# Reading a minibinder's interface with a sigma factor

The target is a Sigma-70 family RNA polymerase sigma factor from Enterococcaceae.

Target sequence: MNHSELEKLYNLYAKELFFYALSFTKNKSDAEELVSDAFYQLTMQDIFPSHIKFWLFHVVKNKFIDNERKKKRWSFLNIDNLTLTDNKQTDLHLLTKESYYSLYQSINQLKPPYKEITLLFYFLEWSTKEISQYLHISVNQVRVNLHRSRKQLKEILKDDY

Starting binder sequence: MSLKEIVEKAEEKMSKEDAERVGKLFSRIFGADGENAYKTFEKLARDAGGDPKKILAYLMDKVDDIEDDDGDFDLRLIILFVIVVFN

A model of the two together, with the target as the first chain:
């Protein structure tokens, strides 16, 4: 892959890939590292993936899961690991102050798969077809899950009153 | 926040197409023409004290009430609008 192709792909996907990574890590530096790793892994491919956007998103998600497994083993041995998680402040300078922070916290209360589908559809503006292809579920199942996530989100917003 | 400020923020931060879709959606939700729909929204926003979570909760209920096939897309549009206007 040449520099021009990599730059084009980075300009196309890096911002939304970063937001996706941030939803898992809740930490800017960790999210930046996941994004950088994903593009590095892309440069190491002999053959381009057929769906480069989905491939990048899968790399970020899978790397996060792997990192969490490693942290879990480490946290058995080290209580200080529990104090390294970000609480609230890291997200404010990457997002607009009040509106994103408030809604972001509400979305983070959603259980899988509702958190991810809510993020992909509402924040990253993916189509139901793209989400269907990415998650390997039917478009109808995407719509059912969006409906369910919308109901949970509405209850969470009412409870914050 | 005034009606003028609401419209200016939406036009600055949203595509023209999305801003027009918001206007049409508000007309459906509030049962009024374009300017009167935005005036109704302005009153709702003032009654909610400008709190984006309260505003979104109200609008989610209204989208549910209109029972269209595009409910999830309408909600996506409303979430974007609330974020860009009330950040």
């Amino acid at each position: 892959m040449n520099h021009s192709e990599l730059e084009k792909l980075y300009n196309l996907y890096a911002k939304e890939l970063f937001f996706y990574a941030l939803s898992f890590t809740k930490n800017k530096s960790d999210a930046e590292e996941l994004v950088s790793d994903a593009f590095y892994q892309l440069t190491m491919q002999d053959i381009f993936p057929s769906h480069i956007k989905f491939w990048l998103f899968h790399v970020v998600k899978n790397k996060f899961i792997d990192n969490e497994r490693k942290k879990k083993r480490w946290s058995f041995l080290n209580i200080d690991n529990l104090t390294l998680t970000d609480n609230k402040q890291t997200d404010l300078h990457l997002l607009t102050k009040e509106s994103y922070y408030s809604l972001y916290q509400s979305i983070n209360q959603l259980k899988p798969p509702y958190k991810e589908i809510t993020l992909l559809f509402y924040f990253l503006e993916w189509s139901t077809k793209e989400i269907s292809q990415y998650l390997h579920i039917s478009v109808n199942q995407v719509r059912v899950n969006l409906h369910r996530s919308r109901k949970q989100l509405k209850e969470i917003l009412k409870d914050d009153y | 926040m005034s009606l003028k400020e609401i419209v200016e923020k939406a036009e600055e931060k949203m595509s023209k197409e999305d801003a027009e879709r918001v206007g049409k959606l508000f007309s459906r939700i509030f049962g009024a023409d374009g300017e009167n729909a935005y005036k109704t929204f302005e009153k709702l926003a003032r009654d909610a004290g400008g709190d984006p979570k309260k505003i979104l909760a109200y609008l989610m209920d209204k989208v549910d009430d209109i029972e269209d096939d595009d409910g999830d897309f309408d909600l996506r549009l409303i979430i974007l609008f609330v974020i860009v206007v009330f950040n």

All structures and effects on binding described here are computed predictions, not laboratory measurements.

## 1. K43R/G71P

Is the K43R/G71P variant worth synthesizing for tighter binding? Likely yes: it is predicted to bind better and becomes the current lead.

Binder position 43, in helix 3, makes no lasting target contact either way. In helix 5, proline loses G71's backbone hydrogen bond to the target's R150. The binder shifts, its I66 backbone takes up that bond, and its D64 loses salt bridges to target R150 and K154. Proline may stiffen the backbone, but the contacts do not explain the gain.

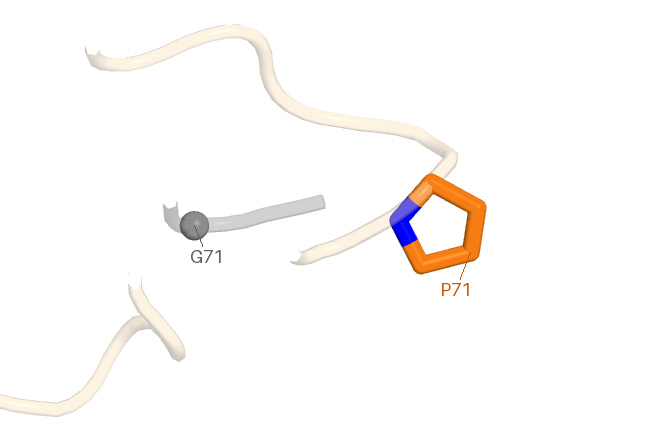
G71P, with the old binder overlaid on the new pose and no target residue near enough to draw; in close-ups, old side chains are gray, new ones orange and target residues blue. Each close-up shows one of several predicted models, with close polar atoms joined by dashes; the text follows the consensus of the predictions, so the two can differ.

## 2. L75V/I79F

Does the binder hold the target better with L75V/I79F? No, the prediction is worse.

In helix 5, valine only grazes the target's Y122 and R150, as leucine did. F79 keeps isoleucine's contact with target Y122 and also reaches F123 and L153, while binder D68 loses Y122. The larger ring may crowd this patch, or valine may suit the helix less well.

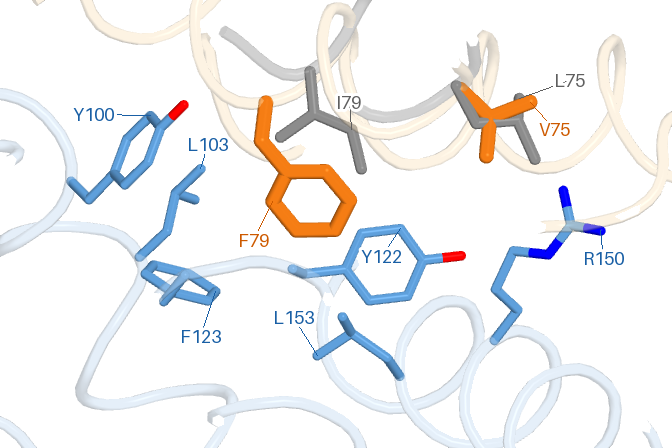
L75V/I79F beside target Y100, L103, Y122, F123, R150 and L153.

## 3. A57P/D64L

Does A57P/D64L improve binding? No, predicted binding is far worse, and the binder cannot be placed reliably.

In helix 4, A57 rested against the target's L157 and K158, and D64 lay at the edge of H147, R150 and K151. Proline tends to break helices, and leucine offers no charge to a basic patch, so either could be responsible.

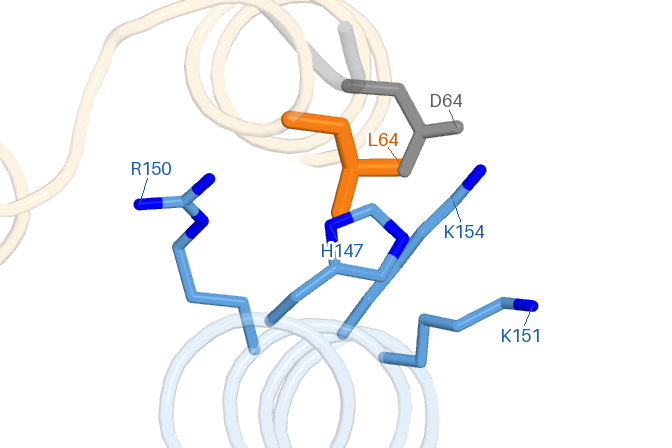
D64L near target H147, R150, K151 and K154.

## 4. D72E/F73M

Is D72E/F73M a gain or a loss? Seemingly a gain in predicted binding, making this the current lead.

Neither helix 5 position held a steady contact in the previous lead. Now E72 forms a salt bridge with the target's R150 and lies against F121, L146 and H147, while M73 meets target F121. The pose shifts, restoring binder D64's bridges to target R150 and K154. Glutamate's extra reach plausibly helps, though the substitutions cannot be credited separately.

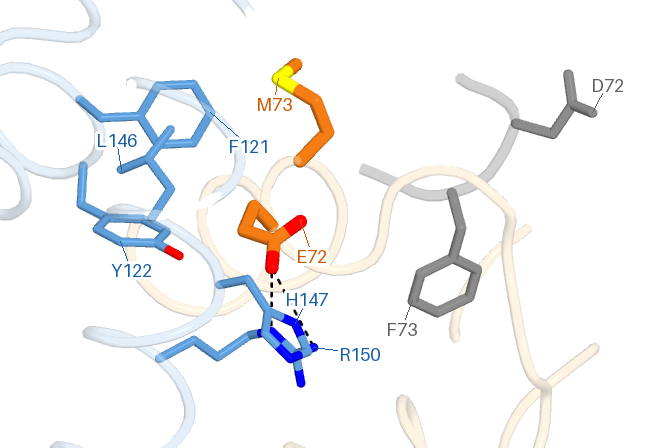
D72E/F73M with target F121, Y122, L146, H147 and R150, the old binder overlaid on the new pose.

## 5. D51Q/D64Y

What consequence does D51Q/D64Y have? Predicted binding becomes much weaker, with no trustworthy pose.

Binder D51 sits in a loop without steady target contact, whereas D64 paired with the target's R150 and K154. Tyrosine is bulky and uncharged, so losing that pairing is the likelier cause.

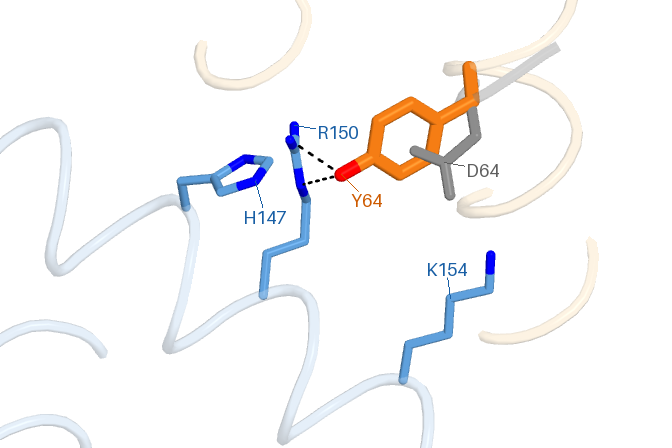
D64Y near target H147, R150 and K154.

## 6. K53R/L80K

K53R/L80K: keep or toss? Keep; predicted binding improves, and this becomes the current lead.

In helix 4, arginine preserves lysine's salt bridge to the target's D160 and its contacts with S102 and L157. In helix 5, L80 only brushed target E125, whereas K80 forms a salt bridge with it. Binder M73 slips away from target F121. The new charge pair is an appealing explanation, but arginine may contribute too.

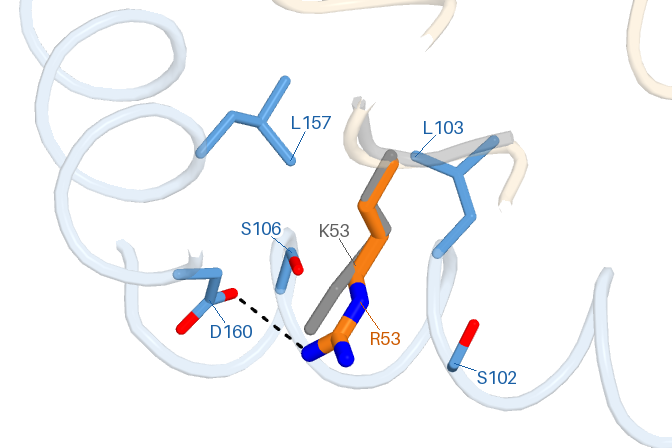
K53R among target S102, L103, S106, L157 and D160.

## 7. D51N/I55V

Is D51N/I55V worth making for a tighter grip? Probably not; predicted binding looks unchanged, so the current lead stays.

Neither the binder's loop position 51 nor helix 4 position 55 engages the target steadily, before or after. Binder E72 adds a contact with target Y122, to no apparent benefit.

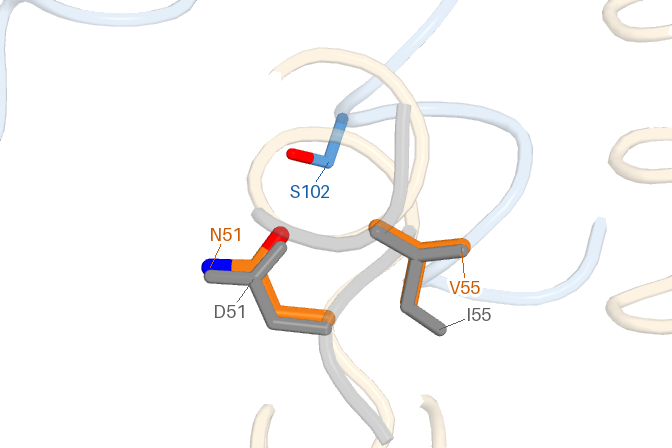
D51N/I55V with target S102.

## 8. L56F/D64E

Does the binder do better with L56F/D64E? No, it is predicted to bind worse.

In helix 4, F56 meets the target's L103 and L157, as leucine did. E64 keeps aspartate's bridges to target R150 and K154 and adds K151, but binder D61 loses its bridge to target K158. Both side chains grow, perhaps disturbing a close fit despite their suitable chemistry.

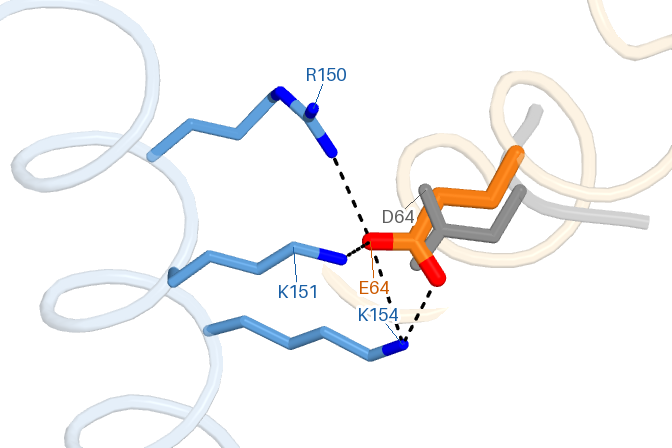
D64E beside target R150, K151 and K154.

## 9. R28K/D51N

Does R28K/D51N improve binding? No, it is computed to be roughly neutral and is not carried forward.

Binder position 28, in helix 2, stays positive, and neither it nor position 51 gains a steady contact. Elsewhere, binder D64 reaches target K151 and binder E72 reaches target Y122, a reminder that added contacts need not change the outcome.

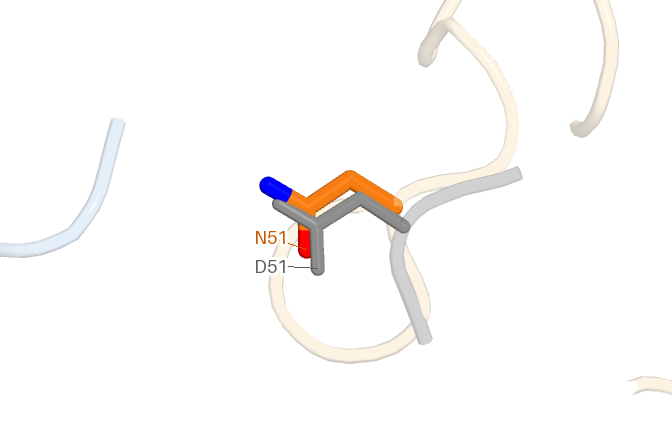
D51N, with no target residue near enough to draw.

## 10. D61E/L75A

Would you call D61E/L75A a gain or a loss? Seemingly neither; the prediction is a wash, and the current lead stands.

In helix 4, E61 keeps aspartate's salt bridge to the target's K154 but drops K158. A75 still touches target R150 but no longer reaches Y122. Both lost contacts seem dispensable here, though binder I83 newly meeting target L103 may compensate.

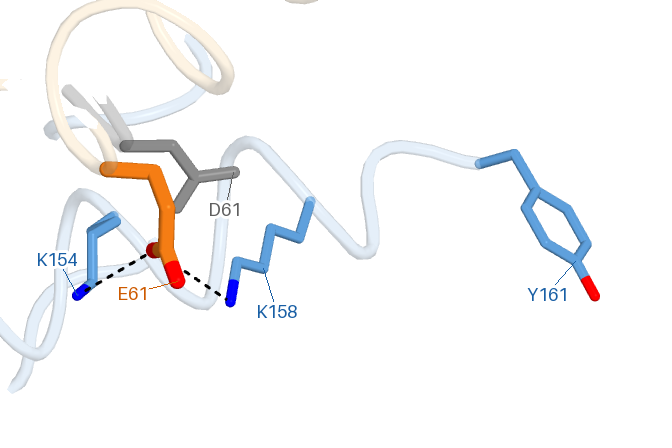
D61E near target K154, K158 and Y161.

## 11. R53Y/L75S

What does R53Y/L75S do to binding? Binding is predicted to weaken.

Y53 trades arginine's salt bridge with the target's D160 for hydrogen bonds to S102 and the S99 backbone. Polar S75 loses leucine's contacts with target Y122 and R150. The pose shifts, breaking the bridges from binder D61 to target K158 and from binder D64 to target K154. Either substitution could have unsettled the fit.

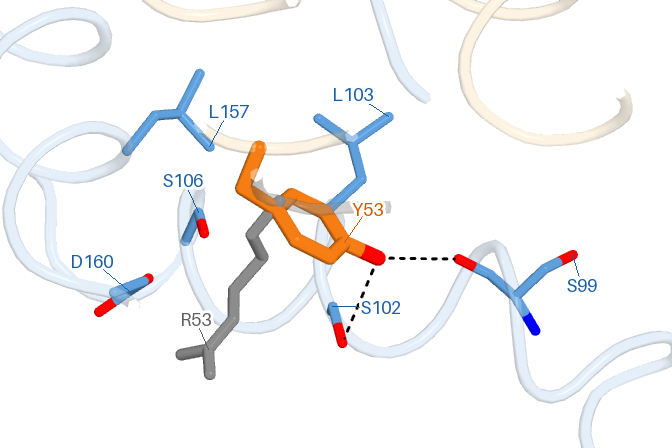
R53Y among target S99, S102, L103, S106, L157 and D160.

## 12. D51N/D61E

D51N/D61E: keep it or toss it? Either would do, since predicted binding is essentially unaffected; the current lead is retained.

Binder N51 remains out of steady contact, and E61 again holds the target's K154 while giving up K158. This supports the inference that either acid serves at position 61.

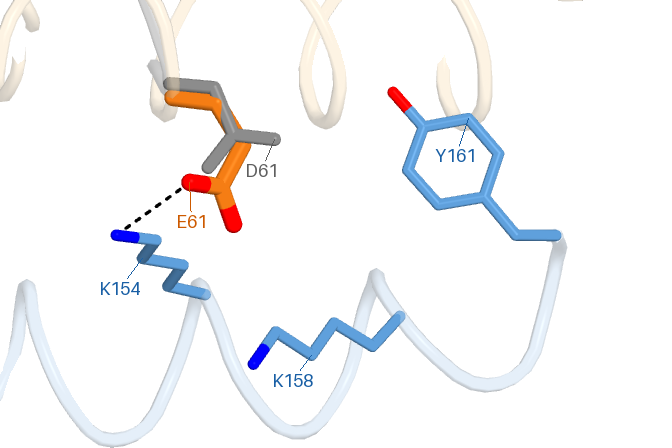
D61E beside target K154, K158 and Y161.

## 13. D51N/L75A

Would D51N/L75A repay synthesis if tighter binding is the goal? Probably not; modelled binding is about level with the current lead, which stays.

Binder N51 again has no steady partner, and A75 keeps the target's R150 while losing Y122. Binder R53 adds hydrogen bonds to target S106 and the S102 backbone. Leucine's full bulk appears unnecessary at position 75.

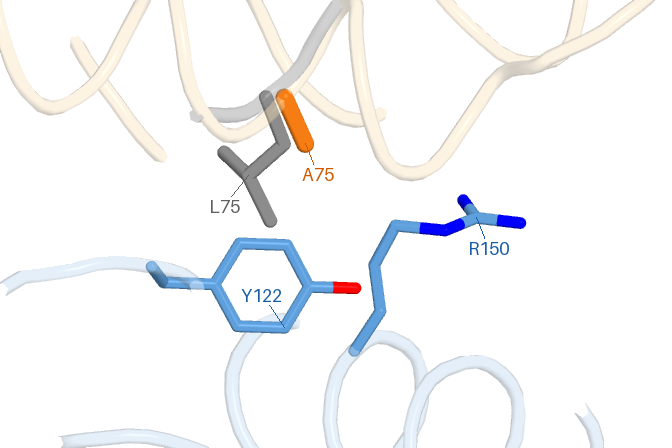
L75A near target Y122 and R150.

## 14. D64L/L75R

Is the target bound better with D64L/L75R? No, the prediction is far worse, and no dependable pose emerges.

Leucine removes the acid that paired with the target's R150 and K154, while arginine puts a positive charge where L75 touched target Y122 and R150. Lost attraction and added repulsion may compound. Every variant so far with a large uncharged residue at binder position 64 has lost its pose, though each carried another substitution.

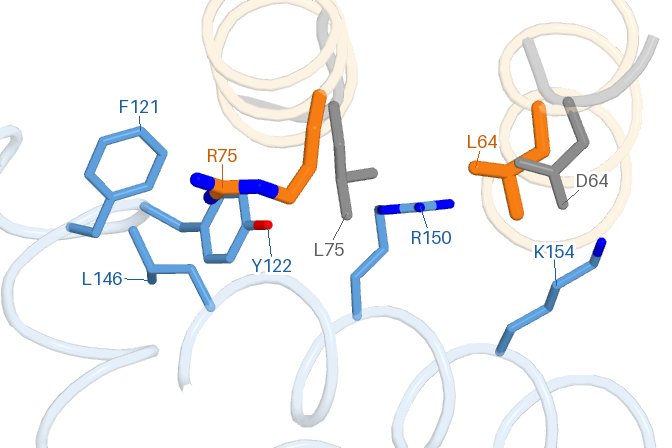
D64L/L75R overlaid on the earlier design's pose, with target F121, Y122, L146, R150 and K154.

## 15. E72D/M73W

Does E72D/M73W help binding? No, it makes predicted binding much worse.

D72 keeps the salt bridge to the target's R150, but exchanges glutamate's contacts with L146 and H147 for F121 and a hydrogen bond to Y122. W73 leans on target F121, which methionine only skimmed. The shorter acid may fit less well, or tryptophan may be too large; the contacts alone hardly explain so steep a fall.

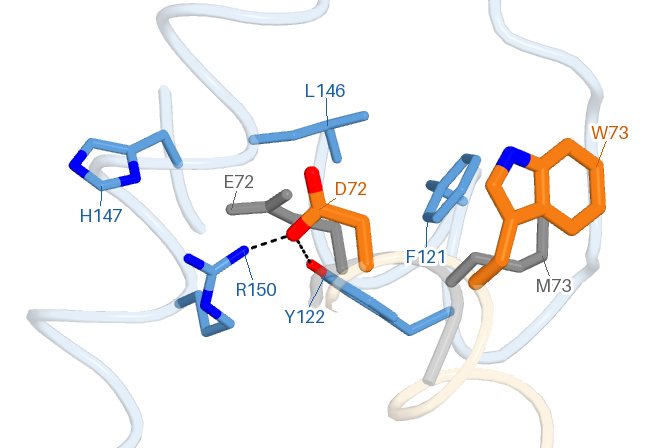
E72D/M73W among target F121, Y122, L146, H147 and R150.

## 16. R76G/K80Y

Is R76G/K80Y a gain or a loss, in your view? Seemingly a large loss in predicted binding.

R76, in helix 5, hydrogen-bonded to the target's backbone at F121, E125 and W126 and lay against Y122. Glycine loses those bonds and may also loosen the helix. Y80 touches target Y122 and E125 but cannot reproduce lysine's salt bridge. Binder K13 pairs with target E125 instead, apparently too little to compensate.

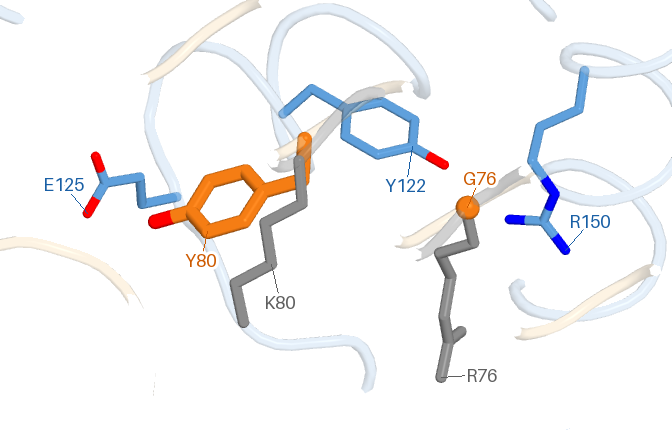
R76G/K80Y with target Y122, E125 and R150, the old binder overlaid on the new pose.

## 17. R53H/L56I

What effect does R53H/L56I have? Essentially none on predicted binding, so the current lead remains.

H53 replaces arginine's salt bridge to the target's D160 with a hydrogen bond, and also bonds to S102. I56 preserves leucine's contacts with target L103 and L157. A formal charge at binder position 53 thus seems optional, perhaps because histidine, unlike tyrosine, still engages target D160.

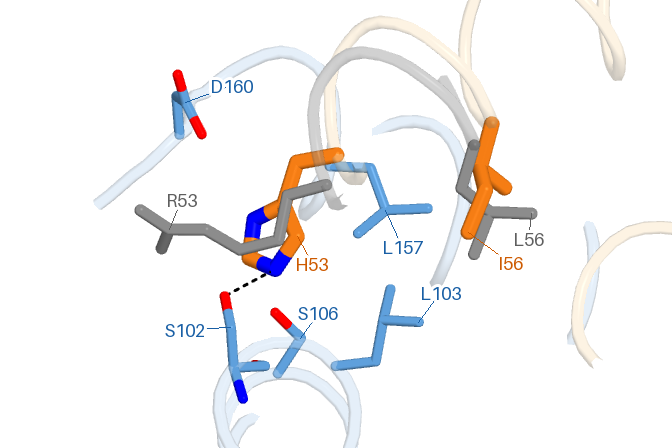
R53H/L56I among target S102, L103, S106, L157 and D160.

## 18. D64N/I79V

D64N/I79V: keep or toss? Toss; predicted binding worsens.

Asparagine has aspartate's size without its charge, leaving a hydrogen bond to the target's R150 in place of salt bridges to R150 and K154. The shorter V79 only just reaches target Y122, against which isoleucine nestled. Both changes plausibly cost something.

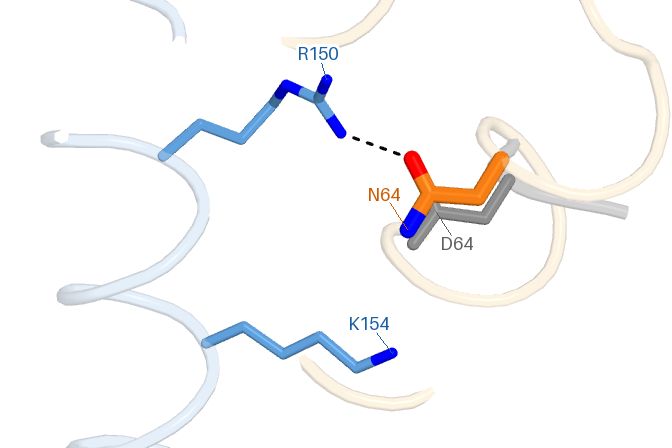
D64N beside target R150 and K154.

## What this target wants from a binder

The best design is variant 6, which carries K43R/K53R/G71P/D72E/F73M/L80K and is predicted to bind far better than the start.

Its sequence: MSLKEIVEKAEEKMSKEDAERVGKLFSRIFGADGENAYKTFERLARDAGGDPRKILAYLMDKVDDIEDDDPEMDLRLIIKFVIVVFN

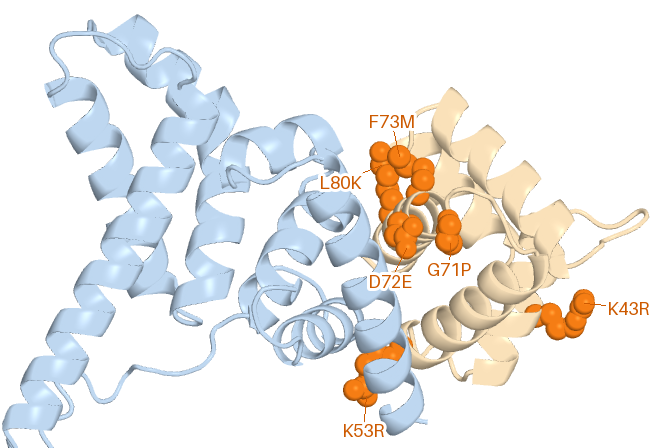
The final complex, with the target pale blue, the binder pale orange and side chains that differ from the start as orange spheres.

The predictions favor helices 4 and 5 presenting acids to the target's basic patch around R150, K154 and K158: aspartate at binder position 64, glutamate at 72, and either at 61. Target E125 calls for the opposite charge, supplied by binder K80, with binder R76 bonding to the nearby target backbone. Position 53 appears to need a partner for target D160, whether arginine, lysine or histidine.

Nonpolar contacts favor moderate size: leucine or isoleucine at binder position 56 against target L103 and L157, leucine or alanine at 75, and isoleucine at 79 against target Y122. Binder M60 and I83 also line the interface but were never varied.

Because substitutions came in pairs, the cautions are inferences. The predictions disfavor removing the charge at binder position 64, stripping R76 and K80, placing proline within helix 4, serine or arginine at 75, and larger aromatic rings at 56, 73 or 79.